Biochemist: The target is ribulose-phosphate 3-epimerase from Candidatus Magasanikbacteria: MSIVIPAILTKSKEVFEHQIKIIESVSELVQIDICDGEFVPDKTFDLSALKEVVTSARYDFHLMVKNPGQVIEQLYDLPNINRILFHIEQVQFPTAEIEHIHGYGHGAWIAVNPETSLEDIEGYLYQADGVLFLAVHPGKQGQVLLPEVLEKIKQCKIKHPTVRVGIDGGVKKEHIAELKAIGVDEICVGSAVFAAPDPAVAFKELQEMAR

The starting binder is a nanobody, numbered sequentially along its chain: QVQLQESGGGLVAAGGSLRLSCAASGNISSINMEGWYRQAPGKERELVASIVESGSTRYADSVKGRFTISRDNAKNTVYLAMASLKPEDTAVYYCAAYQRKKPDSPYINGKYDSYWGQGTQVTVSS

This is the structural model for those sequences.
């Protein structure tokens, strides 16, 4: 059984506000992709917009940023944070970052690029609350899911069966059955939801398939 | 409910030292992290230092090597030892504590609570 998490990636405060209001009616969780223009070329909307939005949804922050610690400190007074996911490749001391996120009371996940090996992350898998595998290279939209990431996920679940695993990037309806079969716990979906004519309906269909 | 009371602020010459104290009372058994924040006139509040339940610490770059956060669990008190003070360290310093509630489900963490003291003024004269 897997859950689907809708993922918002936008440069626009207005698009963010619109998308959150649509999806909050059907999902308790929303992943918010944060890009700083340094780790990846694009920059998302200003974090101050988060304080202006009232929502029932809980936020999972996927930080695609050069300095995750600095961004985490800007979020300290935001009341609806669920989890913070940071890219291990941008952090000198991942153990300390995980402890710090837990200190605020949030879930702490590591996120990994397609090229990052399982061996490079194994030291953190039991301290973190889970691992998010990117199935595309970060910062570019419209990419096709990289099949080699599915093999990495499969090997991770074989070797570490109790570790919670998520996937993000290029996920479409036709992938859901395979993702369930290889043991993915959480499926982040962006454009397959938000580019659909009715995003709330698209989300519900995907979630039903993931059950 | 958690109550936080800061003390130890005051006027000090540049290059001097101060030690701030933050005494915690009330329902303190589940505090996950404590920290010091500061707010200078016309600026946003910023983290100075934090300490998690395990004892691990974090510092703002502007204070590394000059400030030390520590905790006395017997007194339920967190300290900020400030050395080599500069005029730009002038601010109101606030103690904060973070307290996590039990998760509602495997996917949803409980909402956290934050508690703040009233602040103590630190003024560093040139």
């Amino acid at each position: 059984m897997s859950i689907v998490i809708p993922a918002i990636l936008t440069k626009s405060k207005e698009v963010f506000e619109h998308q959150i209001k649509i999806i909050e009616s059907v999902s308790e969780l929303v992943q918010i992709d944060i890009c700083d223009g340094e780790f990846v070329p694009d920059k998302t909307f200003d974090l101050s917009a988060l304080k202006e939005v009232v929502t029932s949804a809980r936020y999972d922050f996927h930080l695609m940023v050069k300095n995750p610690g600095q961004v985490i400190e800007q979020l300290y007074d935001l009341p609806n944070i669920n989890r913070i996911l940071f890219h291990i490749e941008q952090v000198q001391f991942p153990t300390a970052e995980i402890e710090h996120i837990h200190g605020y009371g949030h879930g702490a996940w590591i996120a990994v690029n397609p090229e990052t090996s399982l061996e490079d992350i194994e030291g953190y898998l039991y301290q973190a609350d889970g691992v998010l595998f990117l199935a595309v290279h970060p910062g570019k939209q419209g990419q096709v899911l990289l099949p080699e990431v599915l093999e990495k996920i499969k090997q991770c679940k074989i070797k570490h069966p109790t570790v919670r695993v998520g996937i993000d990037g290029g996920v479409k309806k036709e992938h859901i059955a395979e993702l369930k079969a290889i043991g993915v716990d959480e499926i982040c979906v962006g454009s397959a939801v938000f580019a659909a004519p009715d995003p709330a309906v698209a989300f519900k269909e995907l979630q039903e398939m993931a059950r | 409910q958690v109550q936080l009371q800061e003390s130890g602020g005051g006027l000090v010459a540049a290059g001097g030292s101060l030690r701030l104290s933050c005494a915690a009372s009330g329902n303190i058994s589940s505090i996950n992290m404590e920290g010091w924040y500061r707010q200078a006139p016309g600026k946003e509040r910023e983290l100075v230092a934090s300490i998690v339940e395990s004892g691990s610490t974090r510092y703002a770059d502007s204070v590394k090597g000059r400030f030390t956060i520590s905790r006395d669990n017997a007194k339920n008190t967190v300290y900020l030892a400030m050395a080599s003070l500069k005029p730009e360290d002038t601010a109101v310093y606030y103690c904060a504590a973070y307290q996590r509630k039990k998760p509602d489900s495997p996917y949803i963490n409980g909402k956290y609570d934050s508690y703040w003291g009233q602040g103590t003024q630190v003024t560093v004269s040139s």

How does it sit?

Structural biologist: All structures and binding effects here are computed, not measured. The nanobody's CDR1 and CDR2 lie along the target helix bearing E97, E99, H100, G103 and Y104. Its framework residues Y37 and L47 meet target Y76 and E73, while CDR3 reaches across loops and strands around target L29, N82 and H106.

Biochemist: Take S114L in CDR3, where the serine has no steady target contact.

Structural biologist: The modelled interface improves, so this becomes the baseline. Leucine rests against target D77, and binder Y98 gains a hydrogen bond to the target's Y76 backbone. The larger side chain probably covers surface that serine cannot reach.

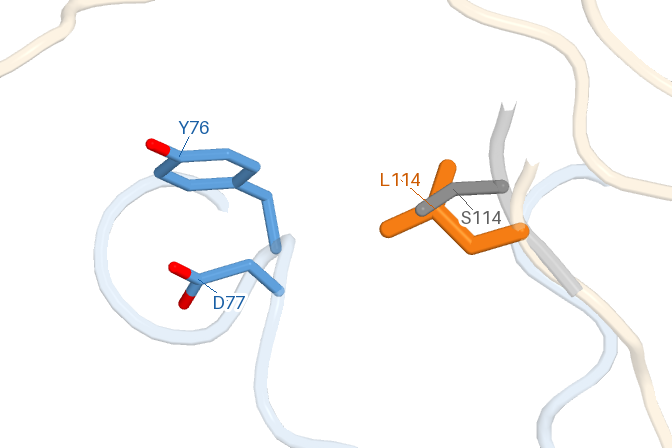
S114L beside target Y76 and D77, with the old side chain gray, the new one orange and target residues blue. In every panel, a dashed line is a polar contact in that particular model; a bond that most other predictions lack is treated as absent in the text.

Biochemist: What about Y112R? This CDR3 tyrosine hydrogen-bonds to the target's L78 backbone and lies against P79, G105 and H106.

Structural biologist: It ranks worse, and tyrosine stays. Arginine bonds to the backbone of target Y76 and Y104 but loses L78, P79 and H106. A flat ring seems to fill this space better than a flexible, charged chain.

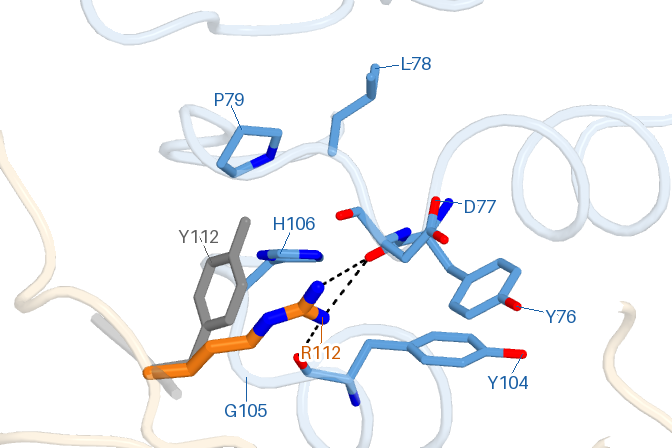
Y112R among target Y76, L78, P79, Y104, G105 and H106.

Biochemist: E34M changes a CDR1 glutamate with no consistent target partner.

Structural biologist: It outperforms the baseline in silico and is kept. Methionine has no steady partner either, so the contacts don't explain the gain.

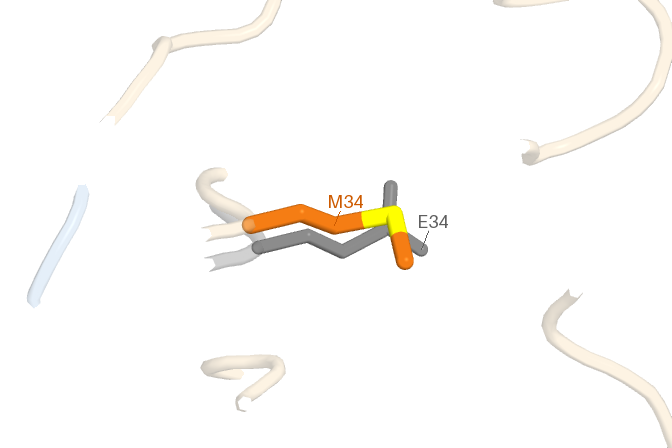
E34M, with no target residue close enough to draw.

Biochemist: How about S54I with I108L? In CDR2, S54 hydrogen-bonds to target E99; in CDR3, I108 touches target E28, L29 and R58.

Structural biologist: The modelled interface deteriorates sharply, and neither is kept. I54 touches E99 without bonding, L108 loses L29, and binder G110 loses its bonds to target R58 and N82. Leaving a carboxylate without its donor may be costly, but the pair doesn't separate the causes.

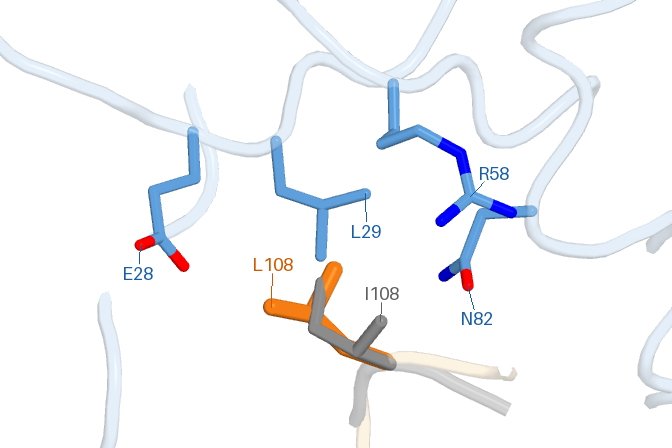
I108L near target E28, L29, R58 and N82.

Biochemist: And I108M alone, replacing that same isoleucine against target E28, L29 and R58?

Structural biologist: It is predicted to diminish binding, so the baseline stands. Methionine keeps those neighbors, but binder Y107 and G110 lose backbone hydrogen bonds while N109 gains others. The unbranched chain may seat the loop differently.

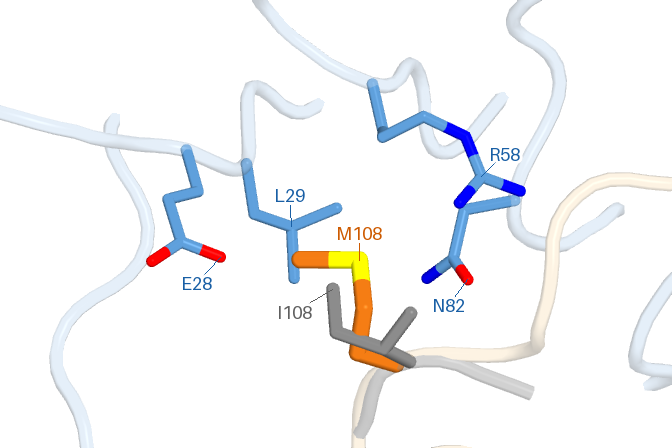
I108M near target E28, L29, R58 and N82.

Biochemist: Now N32T with T57A. N32 in CDR1 touches target G103, and T57 in CDR2 only grazes target H100.

Structural biologist: Together they are predicted to stabilize the complex, and both join the baseline. T32 keeps its contact and adds a hydrogen bond to the G103 backbone, while A57 remains marginal. That bond is a plausible cause, though neither substitution is tested alone.

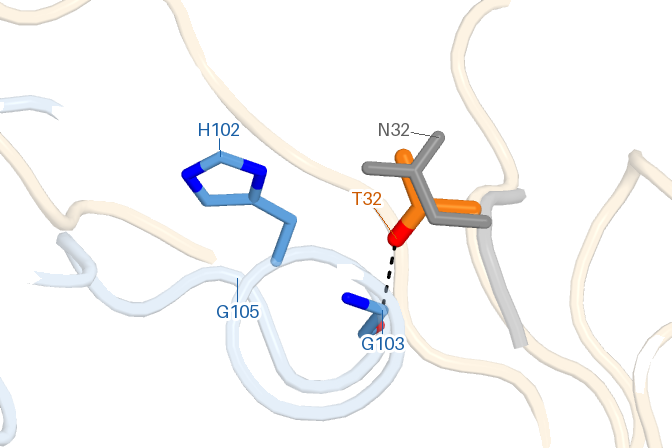
N32T beside target H102, G103 and G105.

Biochemist: What does R58Y do? The binder's R58, in CDR2, forms a salt bridge with target E97 and leans on H100.

Structural biologist: It ranks about the same, and arginine stays. Tyrosine keeps the H100 contact but loses the bridge. A new hydrogen bond from binder S56 to target E99 may compensate.

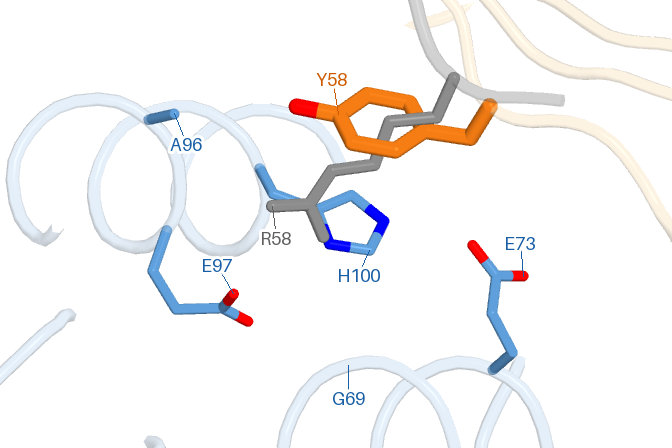
R58Y near target E73, A96, E97 and H100.

Biochemist: Consider S54R with I108L. The serine bonds to target E99, and the isoleucine now touches target E28 and L29.

Structural biologist: This variant ranks better, and both substitutions carry forward. R54 makes a salt bridge with E99, and L108 sits against L29 and N82. Since I108L also appears in the poorly ranked S54I variant, the contrast suggests that E99 prefers a positive partner to a hydrophobic one. The baselines differ, though, and leucine's own contribution is unresolved.

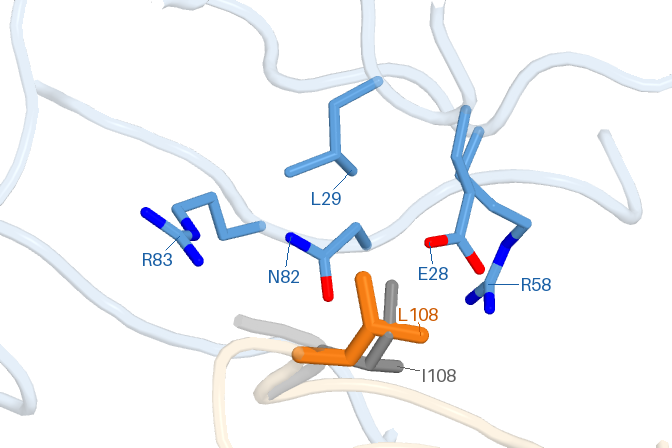
I108L among target E28, L29, R58, N82 and R83.

Biochemist: T32Q replaces the threonine that touches target G103 and bonds to its backbone.

Structural biologist: It underperforms badly in silico and is dropped. Glutamine only brushes target H102 and G103, and the bond is gone. It is probably too long for such a close approach to the backbone.

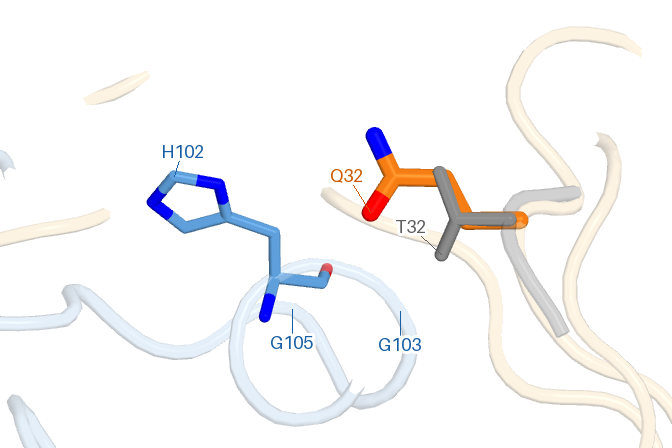
T32Q beside target H102, G103 and G105.

Biochemist: What of R58E with R100L? Binder R58 pairs with target E97 and now also hydrogen-bonds to H100; binder R100, in CDR3, touches target G105.

Structural biologist: The pair ranks far worse and is discarded. No reliable pose emerges, so there are no new contacts to read. A glutamate facing E97 would be expected to repel it, but R100L could contribute too.

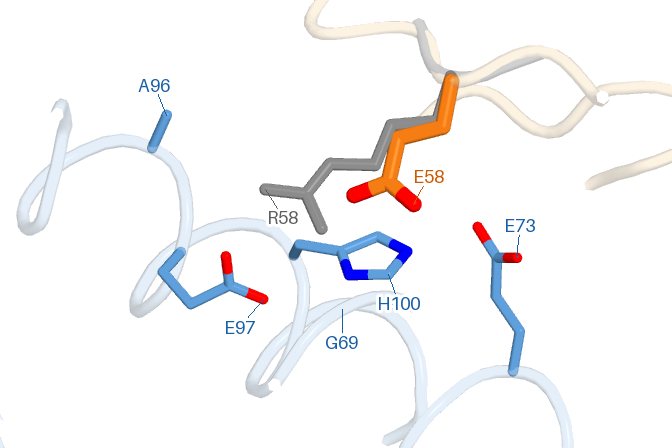
R58E laid onto the baseline's pose, near target E73, E97 and H100.

Biochemist: L114Y swaps the leucine resting on target D77 for an aromatic residue.

Structural biologist: It is predicted to destabilize the complex considerably, so leucine stays. Tyrosine makes only glancing contact with target D77 and P79, and binder Y98 loses its bond to target Y76. Taken with the serine result, this suggests a spot sized for a medium aliphatic side chain.

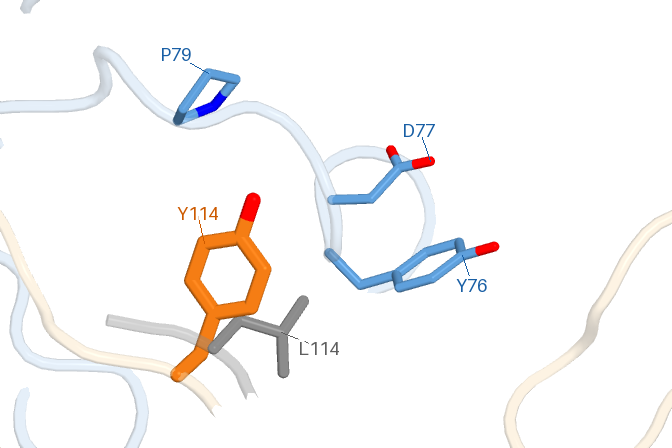
L114Y near target Y76, D77 and P79.

Biochemist: And Y98V? That CDR3 tyrosine bonds to the target's Y76 backbone and lies against Y104.

Structural biologist: The modelled interface deteriorates greatly, and the baseline holds. Valine still touches Y104 but has no donor for Y76, and binder Y107 and N109 lose their bonds to target R83. It is presumably too small to link Y76 and Y104.

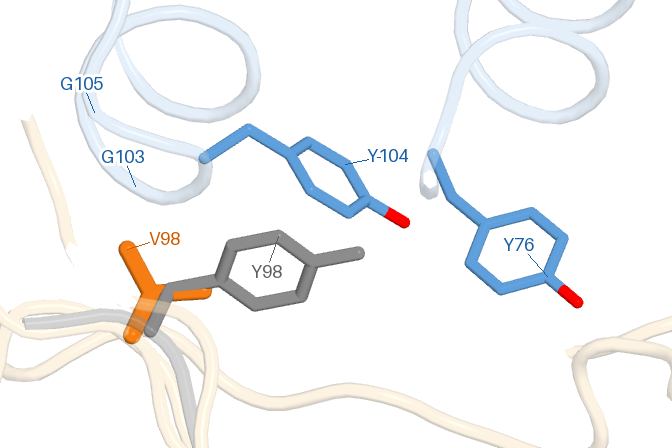
Y98V near target Y76, G103 and Y104.

Biochemist: What does R58Y do on the current baseline, where the arginine engages target E97 and H100?

Structural biologist: Here it ranks far worse and is not kept. Tyrosine touches H100 and bonds to the target's A96 backbone, but loses the salt bridge and the H100 hydrogen bond. In the earlier baseline arginine lacks that H100 bond, and S56 gains a partner upon substitution, which may explain why the same exchange is neutral there.

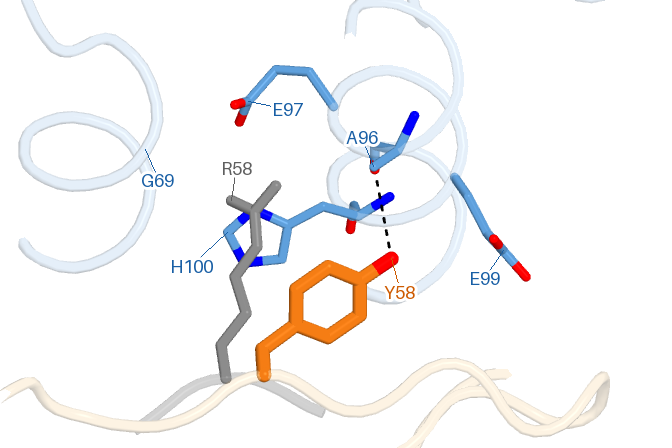
R58Y near target A96, E97, E99 and H100.

Biochemist: Y98F removes just the hydroxyl from the tyrosine linking target Y76 and Y104.

Structural biologist: It underperforms in silico, though less than valine, and tyrosine remains. The ring still meets Y104, but the Y76 bond disappears, as does the bridge from binder R54 to target E99. Both ring and hydroxyl appear to contribute.

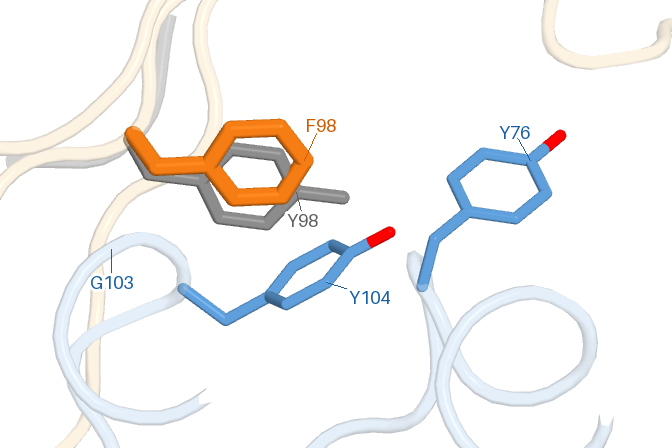
Y98F near target Y76, G103 and Y104.

Biochemist: How does S50A with Y98W fare? S50 in CDR2 skims target H100, and Y98 contacts target Y76 and Y104.

Structural biologist: The combination is predicted to diminish binding markedly and is set aside. A50 is just as peripheral as serine. Tryptophan touches Y104 without bonding to Y76, and binder R54 again loses its bridge. The bulkier ring may fit poorly, though S50A could share the blame.

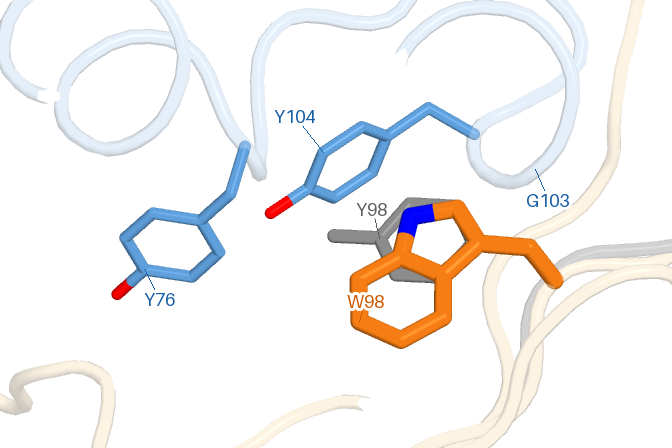
Y98W near target Y76, G103 and Y104.

Biochemist: Take V52S with Y98R. V52 in CDR2 rests against target E99, and Y98 again starts out linking target Y76 and Y104.

Structural biologist: It ranks far below the baseline, and neither is retained. S52 bonds to E99, and R98 bonds to the backbone of both Y76 and Y104, yet binder R100 and L114 lose their contacts with target G105 and D77. Extra hydrogen bonds apparently don't make up for lost packing, whichever substitution is responsible.

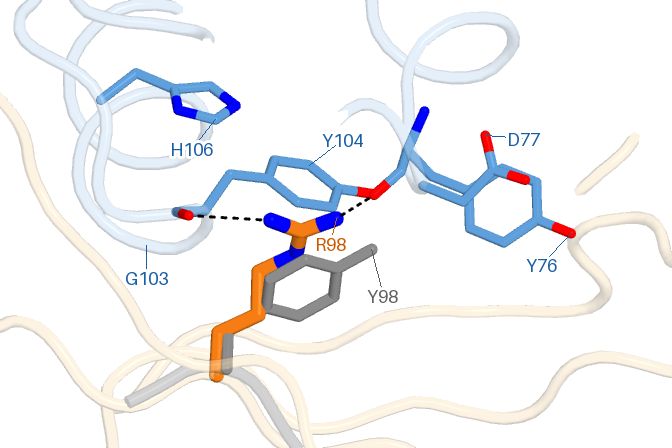
Y98R among target Y76, D77, Y104 and H106.

Biochemist: And R54H with R58G? These CDR2 arginines form salt bridges with target E99 and E97, respectively.

Structural biologist: The variant underperforms severely in silico, leaving the baseline unchanged. Its placement on the target is too uncertain to assign contacts. Histidine is shorter and usually neutral, and glycine has no side chain, so both bridges are probably lost.

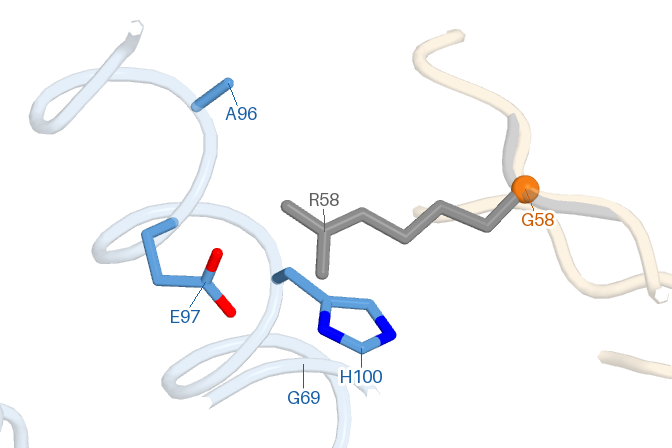
R58G laid onto the baseline's pose, near target A96, E97 and H100.

Biochemist: Which design is best overall?

Structural biologist: The one carrying N32T, E34M, S54R, T57A, I108L and S114L. It ranks far better than the start, with a confidently predicted interface: QVQLQESGGGLVAAGGSLRLSCAASGNISSITMMGWYRQAPGKERELVASIVERGSARYADSVKGRFTISRDNAKNTVYLAMASLKPEDTAVYYCAAYQRKKPDSPYLNGKYDLYWGQGTQVTVSS

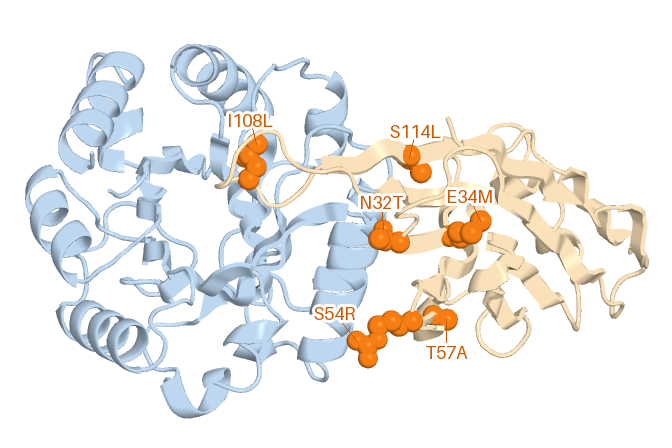
The whole final complex, with the target pale blue, the binder pale orange and side chains that differ from the start as orange spheres.

Biochemist: So what does this target want from a binder?

Structural biologist: The predictions favor arginines at binder positions 54 and 58, facing the helix's acidic E99 and E97, and a short hydrogen-bond donor such as threonine at 32, against target G103. They favor tyrosines at 98 and 112, whose rings lie against target Y104 and H106 while their hydroxyls reach the backbone of Y76 and L78. Leucine suits 114, beside target D77. A branched aliphatic residue fits 108, next to the loop residues that hydrogen-bond around target N82 and R83. Methionine is preferred to glutamate at 34, for reasons the contacts don't reveal.

They disfavor glutamine at 32, methionine at 108, arginine at 112, tyrosine at 114 and every tested replacement of Y98. Variants that put a hydrophobic residue at 54 or an acid at 58, or remove both arginines, also rank poorly, although those substitutions come in pairs. In these models, the thing to avoid is trading away a snug fit or a complementary charge, even for new hydrogen bonds.